# Binding the ribonuclease P protein component

The target is the ribonuclease P protein component from the Terrabacteria group.

Target sequence: MKRQWSLTTGEQFDAVFRRGRAYYGSIIAVRALRSTLAVSRLGLVVGKKVGGAVERNRAKRRIRQIVGVRALPPGWDLVVIARSGMQSAHYRDVECELRQLLQRAGVIRVCYGDDDRPDTVVSEDHL

Starting minibinder: PKLITEAEAKRKMAVLFKMLFNAEDYDEARAEAVDVIQRALASGIPKEKVKSYARVALALIPIHAKDDEDDKDDKEAIAELKKILKQLQ

Backbone model:
Amino acid sequence: MKRQWSLTTGEQFDAVFRRGRAYYGSIIAVRALRSTLAVSRLGLVVGKKVGGAVERNRAKRRIRQIVGVRALPPGWDLVVIARSGMQSAHYRDVECELRQLLQRAGVIRVCYGDDDRPDTVVSEDHL
Amino acid sequence: PKLITEAEAKRKMAVLFKMLFNAEDYDEARAEAVDVIQRALASGIPKEKVKSYARVALALIPIHAKDDEDDKDDKEAIAELKKILKQLQ
């Protein structure tokens, strides 16, 4: 059920807003808080300046698809905030910004930027 | 002010936060959220719950108010919620 991967209550959001770290992009903000749960959870906030219901629902779908909360490492409570400009952004720009924010928060690891080295591959080859 | 039970406040705030998260009928949700929080305070609902409601509303309303020319009602709501939190310190 999607409930176990979602932040939906005021108490859950309160914890993230009080104790989480904030990461800002131009059209997205992320708040991230470590938890002890066996899953990660995602809460969404979509600002009214994103547009009408169609635009806001599209923003939510894009964020859910990009984050893929069920596939994240466990133990993260995330609030992702869509801000004005999201409605005009290309999908790949939204994806790039959101992934950069998640990387800065330590939620995901970028293999190609930092860790895609031949010695790592060589180590696996010798095993 | 019309009193409210803890169970009724919890039910109302759950719906109102969902509306605020999604900007669904935002102006109405903002006004009703402030009203419910004020009534919860007046009804003697535990202060930690009232503080939690007010903190979440204060995190959300500025997100919607940013770059908004019609921010008079947002400013009023923000001021009232801050007053409530200060009273409960």

Every structure and binding outcome here is computed, and none has been measured.

## 1. D to Y at position 74

The binder's D74, in helix 4, just grazes the target's K48. What's the likely effect of tyrosine here?

Likely a large loss in binding against the starting design, which stays the parent sequence. The mutant cannot be placed reliably on the target. Perhaps a negative charge near that lysine matters even with little contact, or the ring is too bulky.

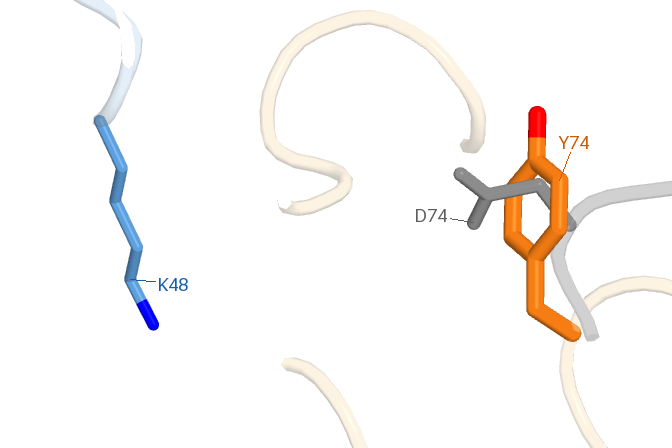
D to Y at position 74 near the target's K48, with the old side chain gray, the new one orange and target residues blue. The close-ups each come from a single predicted structure, whose polar contacts are dashed; the discussion ignores those that don't recur across predictions.

## 2. F to Y at position 17, N to W at position 22

In the binder's helix 1, F17 rests on the target's G10, while N22 hydrogen-bonds to the target's K60 and, through its backbone, to R56. Is this double mutant worse at binding than the parent sequence?

Yes, it is predicted to be far worse, and no dependable complex emerges. Tryptophan may crowd a polar site, but this pair cannot tell us which substitution does the damage.

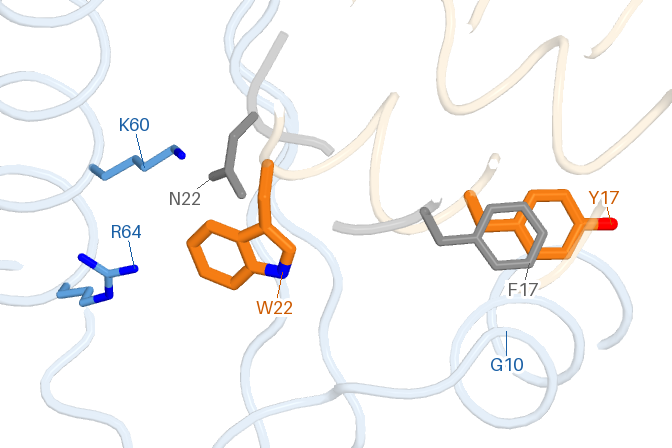
F to Y at position 17 and N to W at position 22, with the target's G10, K60 and R64.

## 3. N to E at position 22, E to D at position 69

The binder's N22 bonds to the target's R56 and K60, whereas its loop residue E69 has no lasting partner. Do these substitutions improve binding?

No, predicted binding is much worse, and the binder's placement becomes uncertain. Glutamate could pair with lysine, but may be too long for this spot. The change at position 69 could also contribute.

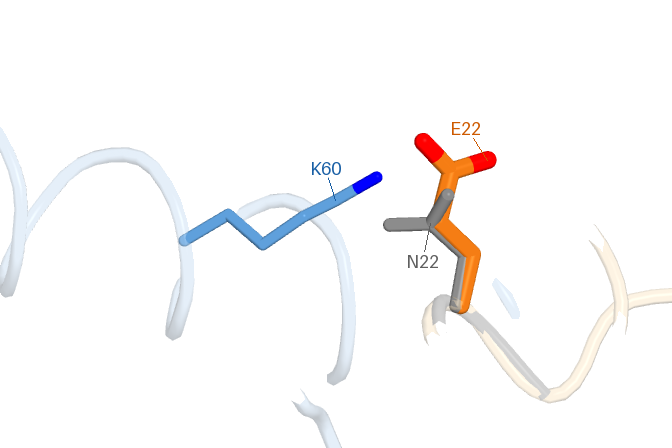
N to E at position 22, overlaid on the parent's pose, with the target's K60.

## 4. R to I at position 55

R55, in the binder's helix 3, forms a salt bridge with the target's D14 and lies against its similarly charged R18. What should we expect from isoleucine?

A large predicted loss, with no convincing bound arrangement. A short, branched hydrocarbon cannot form the salt bridge, which probably outweighs any relief from repulsion.

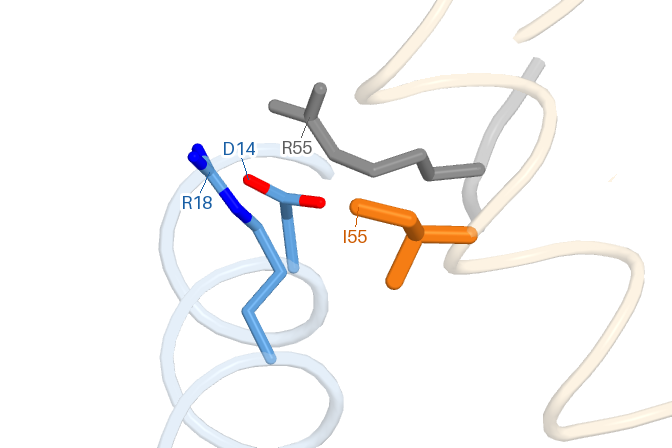
R to I at position 55, with the target's D14 and R18.

## 5. V to L at position 56

The binder's V56 nestles against G10, F13 and D14 on a target helix. Is the leucine mutant a worse binder than the parent sequence?

Yes, far worse in the prediction, which leaves its docking unresolved. Both side chains are hydrophobic, but leucine reaches farther and may push the two helices apart.

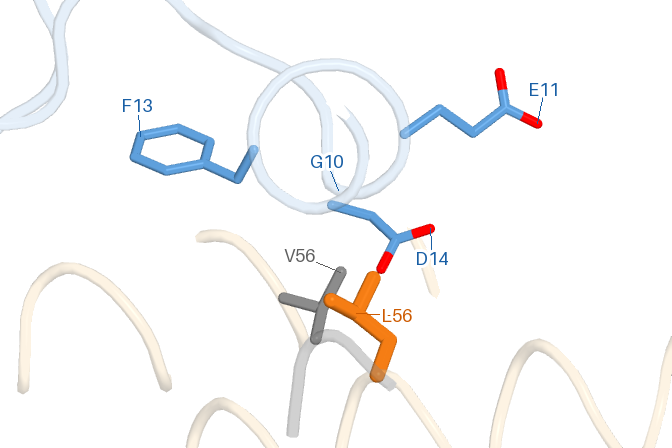
V to L at position 56, with the target's G10, E11, F13 and D14.

## 6. F to Y at position 17

We return to the binder's F17, lying on the target's G10. Does tyrosine alone improve binding?

No, computed binding falls steeply, with no trustworthy structure to inspect. Glycine lets a ring approach the backbone closely, perhaps leaving no room for an added hydroxyl. This substitution could account for the second mutant's loss, though that does not clear the tryptophan.

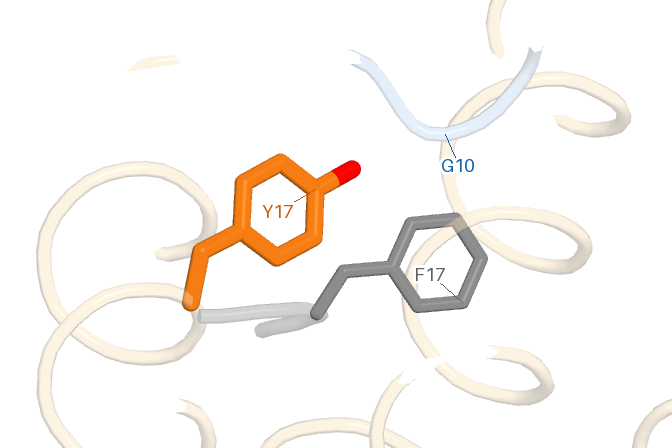
F to Y at position 17, with the target's G10.

## 7. N to S at position 22

The binder's N22 reaches the target's K60 with a hydrogen bond. What's the likely effect of serine, a smaller polar residue?

Likely a large loss in binding. The mutant has no reliable position on the target. Serine can form hydrogen bonds too, but may be too short to make this one.

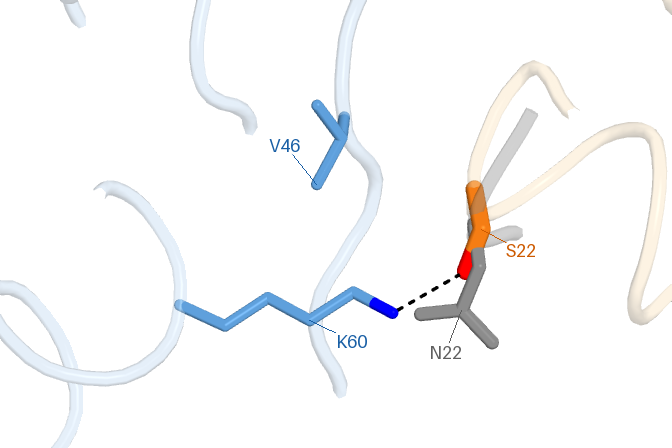
N to S at position 22, with the target's V46 and K60.

## 8. N to D at position 22

Aspartate nearly matches the shape of the binder's N22, the partner of the target's R56 and K60. Is this mutant worse than the parent sequence?

Yes, its predicted binding is worse. D22 keeps the backbone bond to R56 and forms a salt bridge with K60. Elsewhere, the binder's I63 gains contact with the target's F17, but its S52, R55 and L60 lose contacts with the target's D14, R18 and V45, respectively. Matching the length seems to preserve the local fit, while the charge may shift the binder.

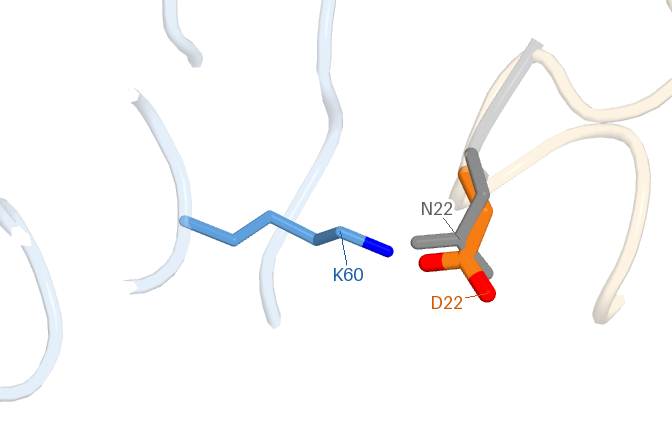
N to D at position 22, with the target's K60.

## 9. D to Q at position 68

The binder's loop residue D68 makes salt bridges with K48 and K49 in a target loop. Does glutamine improve binding?

No, it weakens modelled binding. Q68 only brushes K49, and the salt bridges are gone. These lysines apparently prefer a negative partner to a merely polar one.

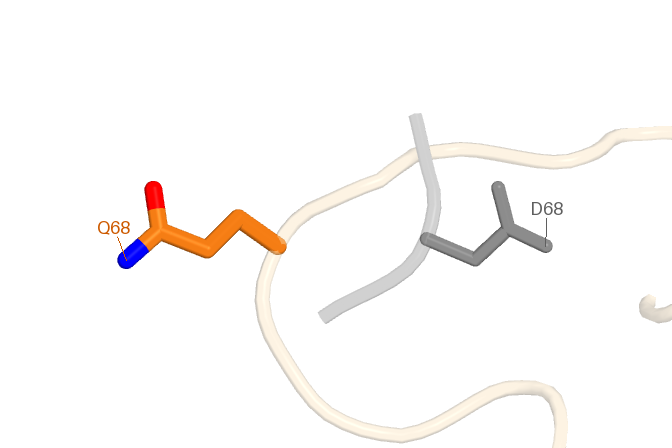
D to Q at position 68, with the old binder overlaid on the new pose and no target residue near enough to draw.

## 10. P to E at position 62

P62 sits in the binder's helix 3 without consistently touching the target. What is glutamate likely to do?

It brings a predicted gain in binding, and this mutant becomes the parent sequence. E62 has no regular partner either, so contacts do not explain the result. Proline lacks the backbone NH that a helix uses for hydrogen bonding, and replacing it may steady this interface helix.

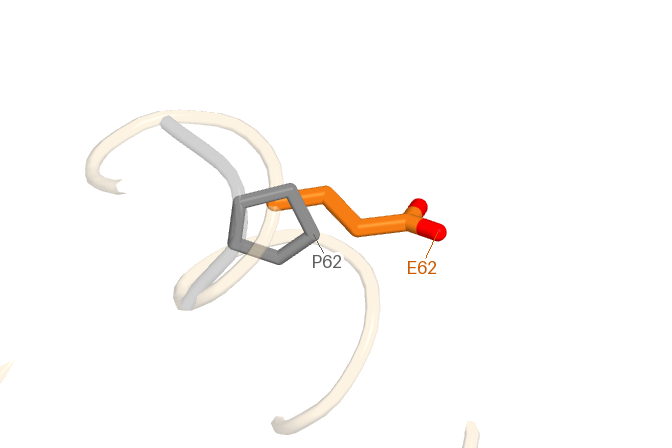
P to E at position 62, with no target residue near enough to draw.

## 11. E to Q at position 24, A to V at position 59

The binder's loop residue E24 skims the target's R56, and A59 in helix 3 meets the target's F17. Is the double mutant worse at binding than the parent sequence?

No, it is predicted to be better, and both substitutions join E62 in the parent sequence. Q24 makes no persistent contact, V59 still meets that ring, and the binder's V56 loses touch with the target's F13. Valine may cover the ring more fully, but neither substitution can be credited separately.

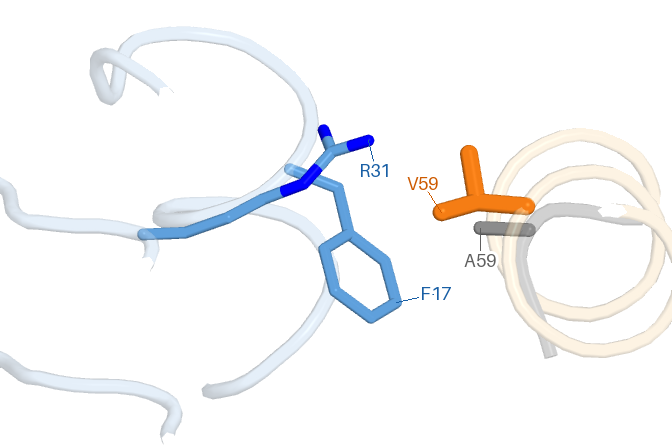
A to V at position 59, with the target's F17 and R31.

## 12. F to L at position 21, A to E at position 23

The binder's F21, in helix 1, leans on the target's F13 and shares a backbone hydrogen bond with its V46. The binder's loop residue A23 touches the target's K48. Does this pair of substitutions improve binding?

No, expected binding is far worse. L21 touches the target's F13 and V45 but loses the backbone bond. E23 meets the target's G47 and K48 and bonds to the latter's backbone, while the binder's Y26 and D68 lose their hold on K48. Either substitution might disturb the fit along this strand and loop.

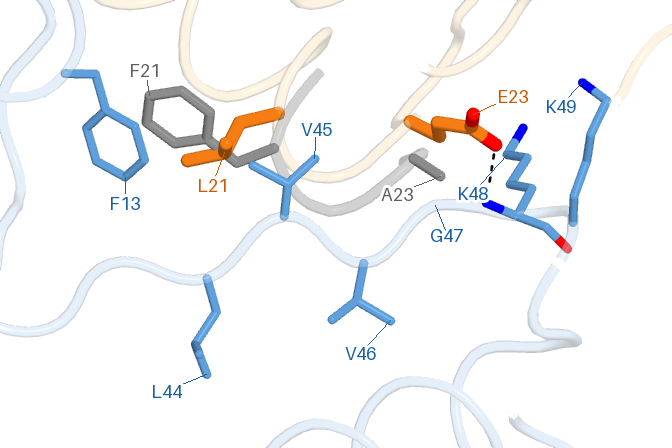
F to L at position 21 and A to E at position 23, with the target's F13 and L44 through K49.

## 13. I to R at position 63

I63, in the binder's helix 3, sits against I81 on a target strand. What's the likely effect of arginine?

Likely a severe loss in binding, with no well-defined complex. A long, charged side chain is probably hard to accommodate against this hydrophobic patch.

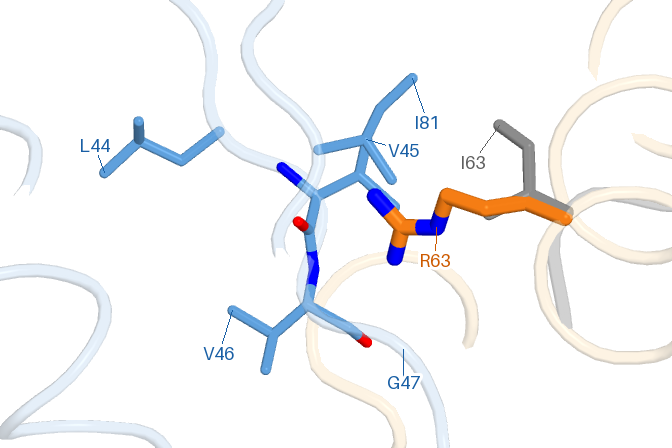
I to R at position 63, overlaid on the parent's pose, with the target's L44 through G47 and I81.

## 14. S to H at position 52, D to H at position 74

The binder's S52, in helix 3, hydrogen-bonds to the target's D14, and D74 now forms a salt bridge with the target's K48. Is the histidine mutant worse than the parent sequence?

Yes, predicted binding is far worse. H52 contacts the target's E11 instead, and H74 hardly reaches K48. The binder's D27 gains a salt bridge to K48 as D68 loses packing there, and the target's F17 trades the binder's V56 and L60 for I63. Losing the original polar links plausibly hurts, though their shares cannot be separated.

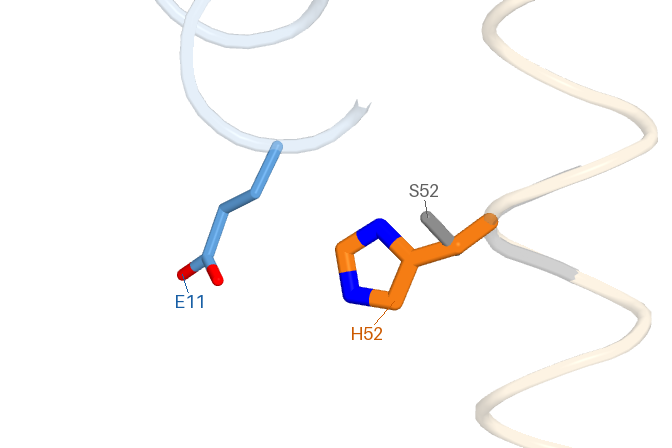
S to H at position 52 near the target's E11, with the old binder overlaid on the new pose.

## 15. F to R at position 21

Recall that the binder's F21 contacts the target's F13 and pairs backbones with its V46. Does arginine improve binding?

Yes, the predicted gain is large, and R21 enters the parent sequence. It keeps both interactions, so the contacts leave the gain unexplained. Its long stem may pack while its charged tip reaches water, preserving the backbone bond that the earlier leucine double mutant lacks.

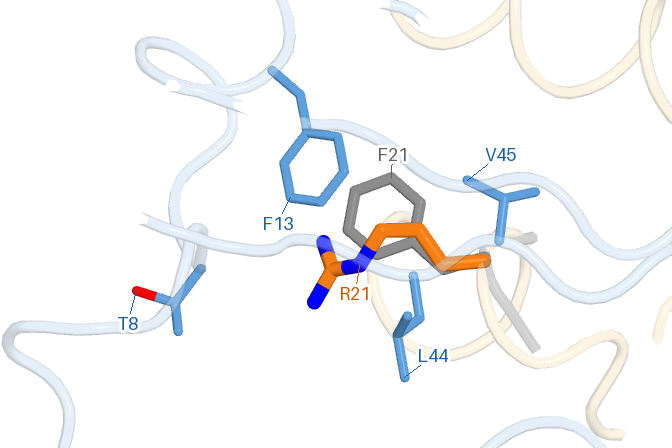
F to R at position 21, with the target's T8, F13, L44 and V45.

## 16. R to K at position 55

The binder's R55 still bridges to the target's D14 and rests against its R18. What's the likely effect of lysine, which keeps the charge?

Likely a large loss in binding, so R55 stays. K55 remains near the positive R18 but loses that packing and the salt bridge. The binder's S52 also releases D14, although I63 gains contact with the target's F17. Together with the isoleucine result, this suggests that arginine's reach and broad hydrogen-bonding tip matter beyond charge.

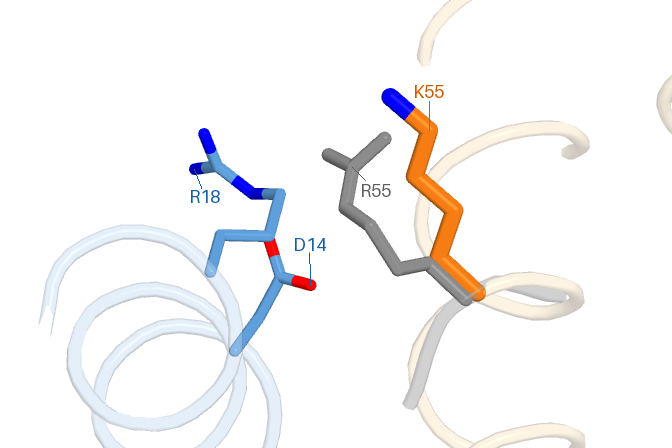
R to K at position 55, with the target's D14 and R18.

## What this target wants

The best design is mutant 15, predicted to bind far better than the start. It carries F to R at position 21, E to Q at position 24, A to V at position 59 and P to E at position 62.

Final sequence: PKLITEAEAKRKMAVLFKMLRNAQDYDEARAEAVDVIQRALASGIPKEKVKSYARVALVLIEIHAKDDEDDKDDKEAIAELKKILKQLQ

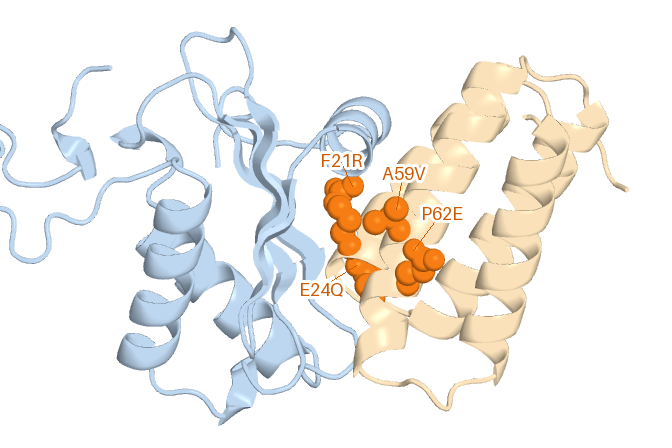
The final complex, with the target pale blue, the binder pale orange and side chains that differ from the start as orange spheres.

On the binder's helix 1, the predictions favor phenylalanine at 17 against the target's G10, arginine at 21 with its backbone bonded to the target's V46, and asparagine at 22 facing the target's K60.

On helix 3, they favor serine at 52, arginine at 55 and compact valine at 56 around the target's D14. Hydrophobic side chains at 59, 60 and 63 cover the target's F17, V45 and I81, and glutamate is preferred to proline at 62. Farther along, aspartates at 68, 71 and 74 pair with the target's K48, and another at 67 with its R83, though positions 67 and 71 are untested.

The predictions argue against adding bulk at 17 or 56, putting arginine at 63, or removing the acids near the target's K48. They also discourage assuming that a similar residue will do, since even aspartate at 22 and lysine at 55 weaken computed binding.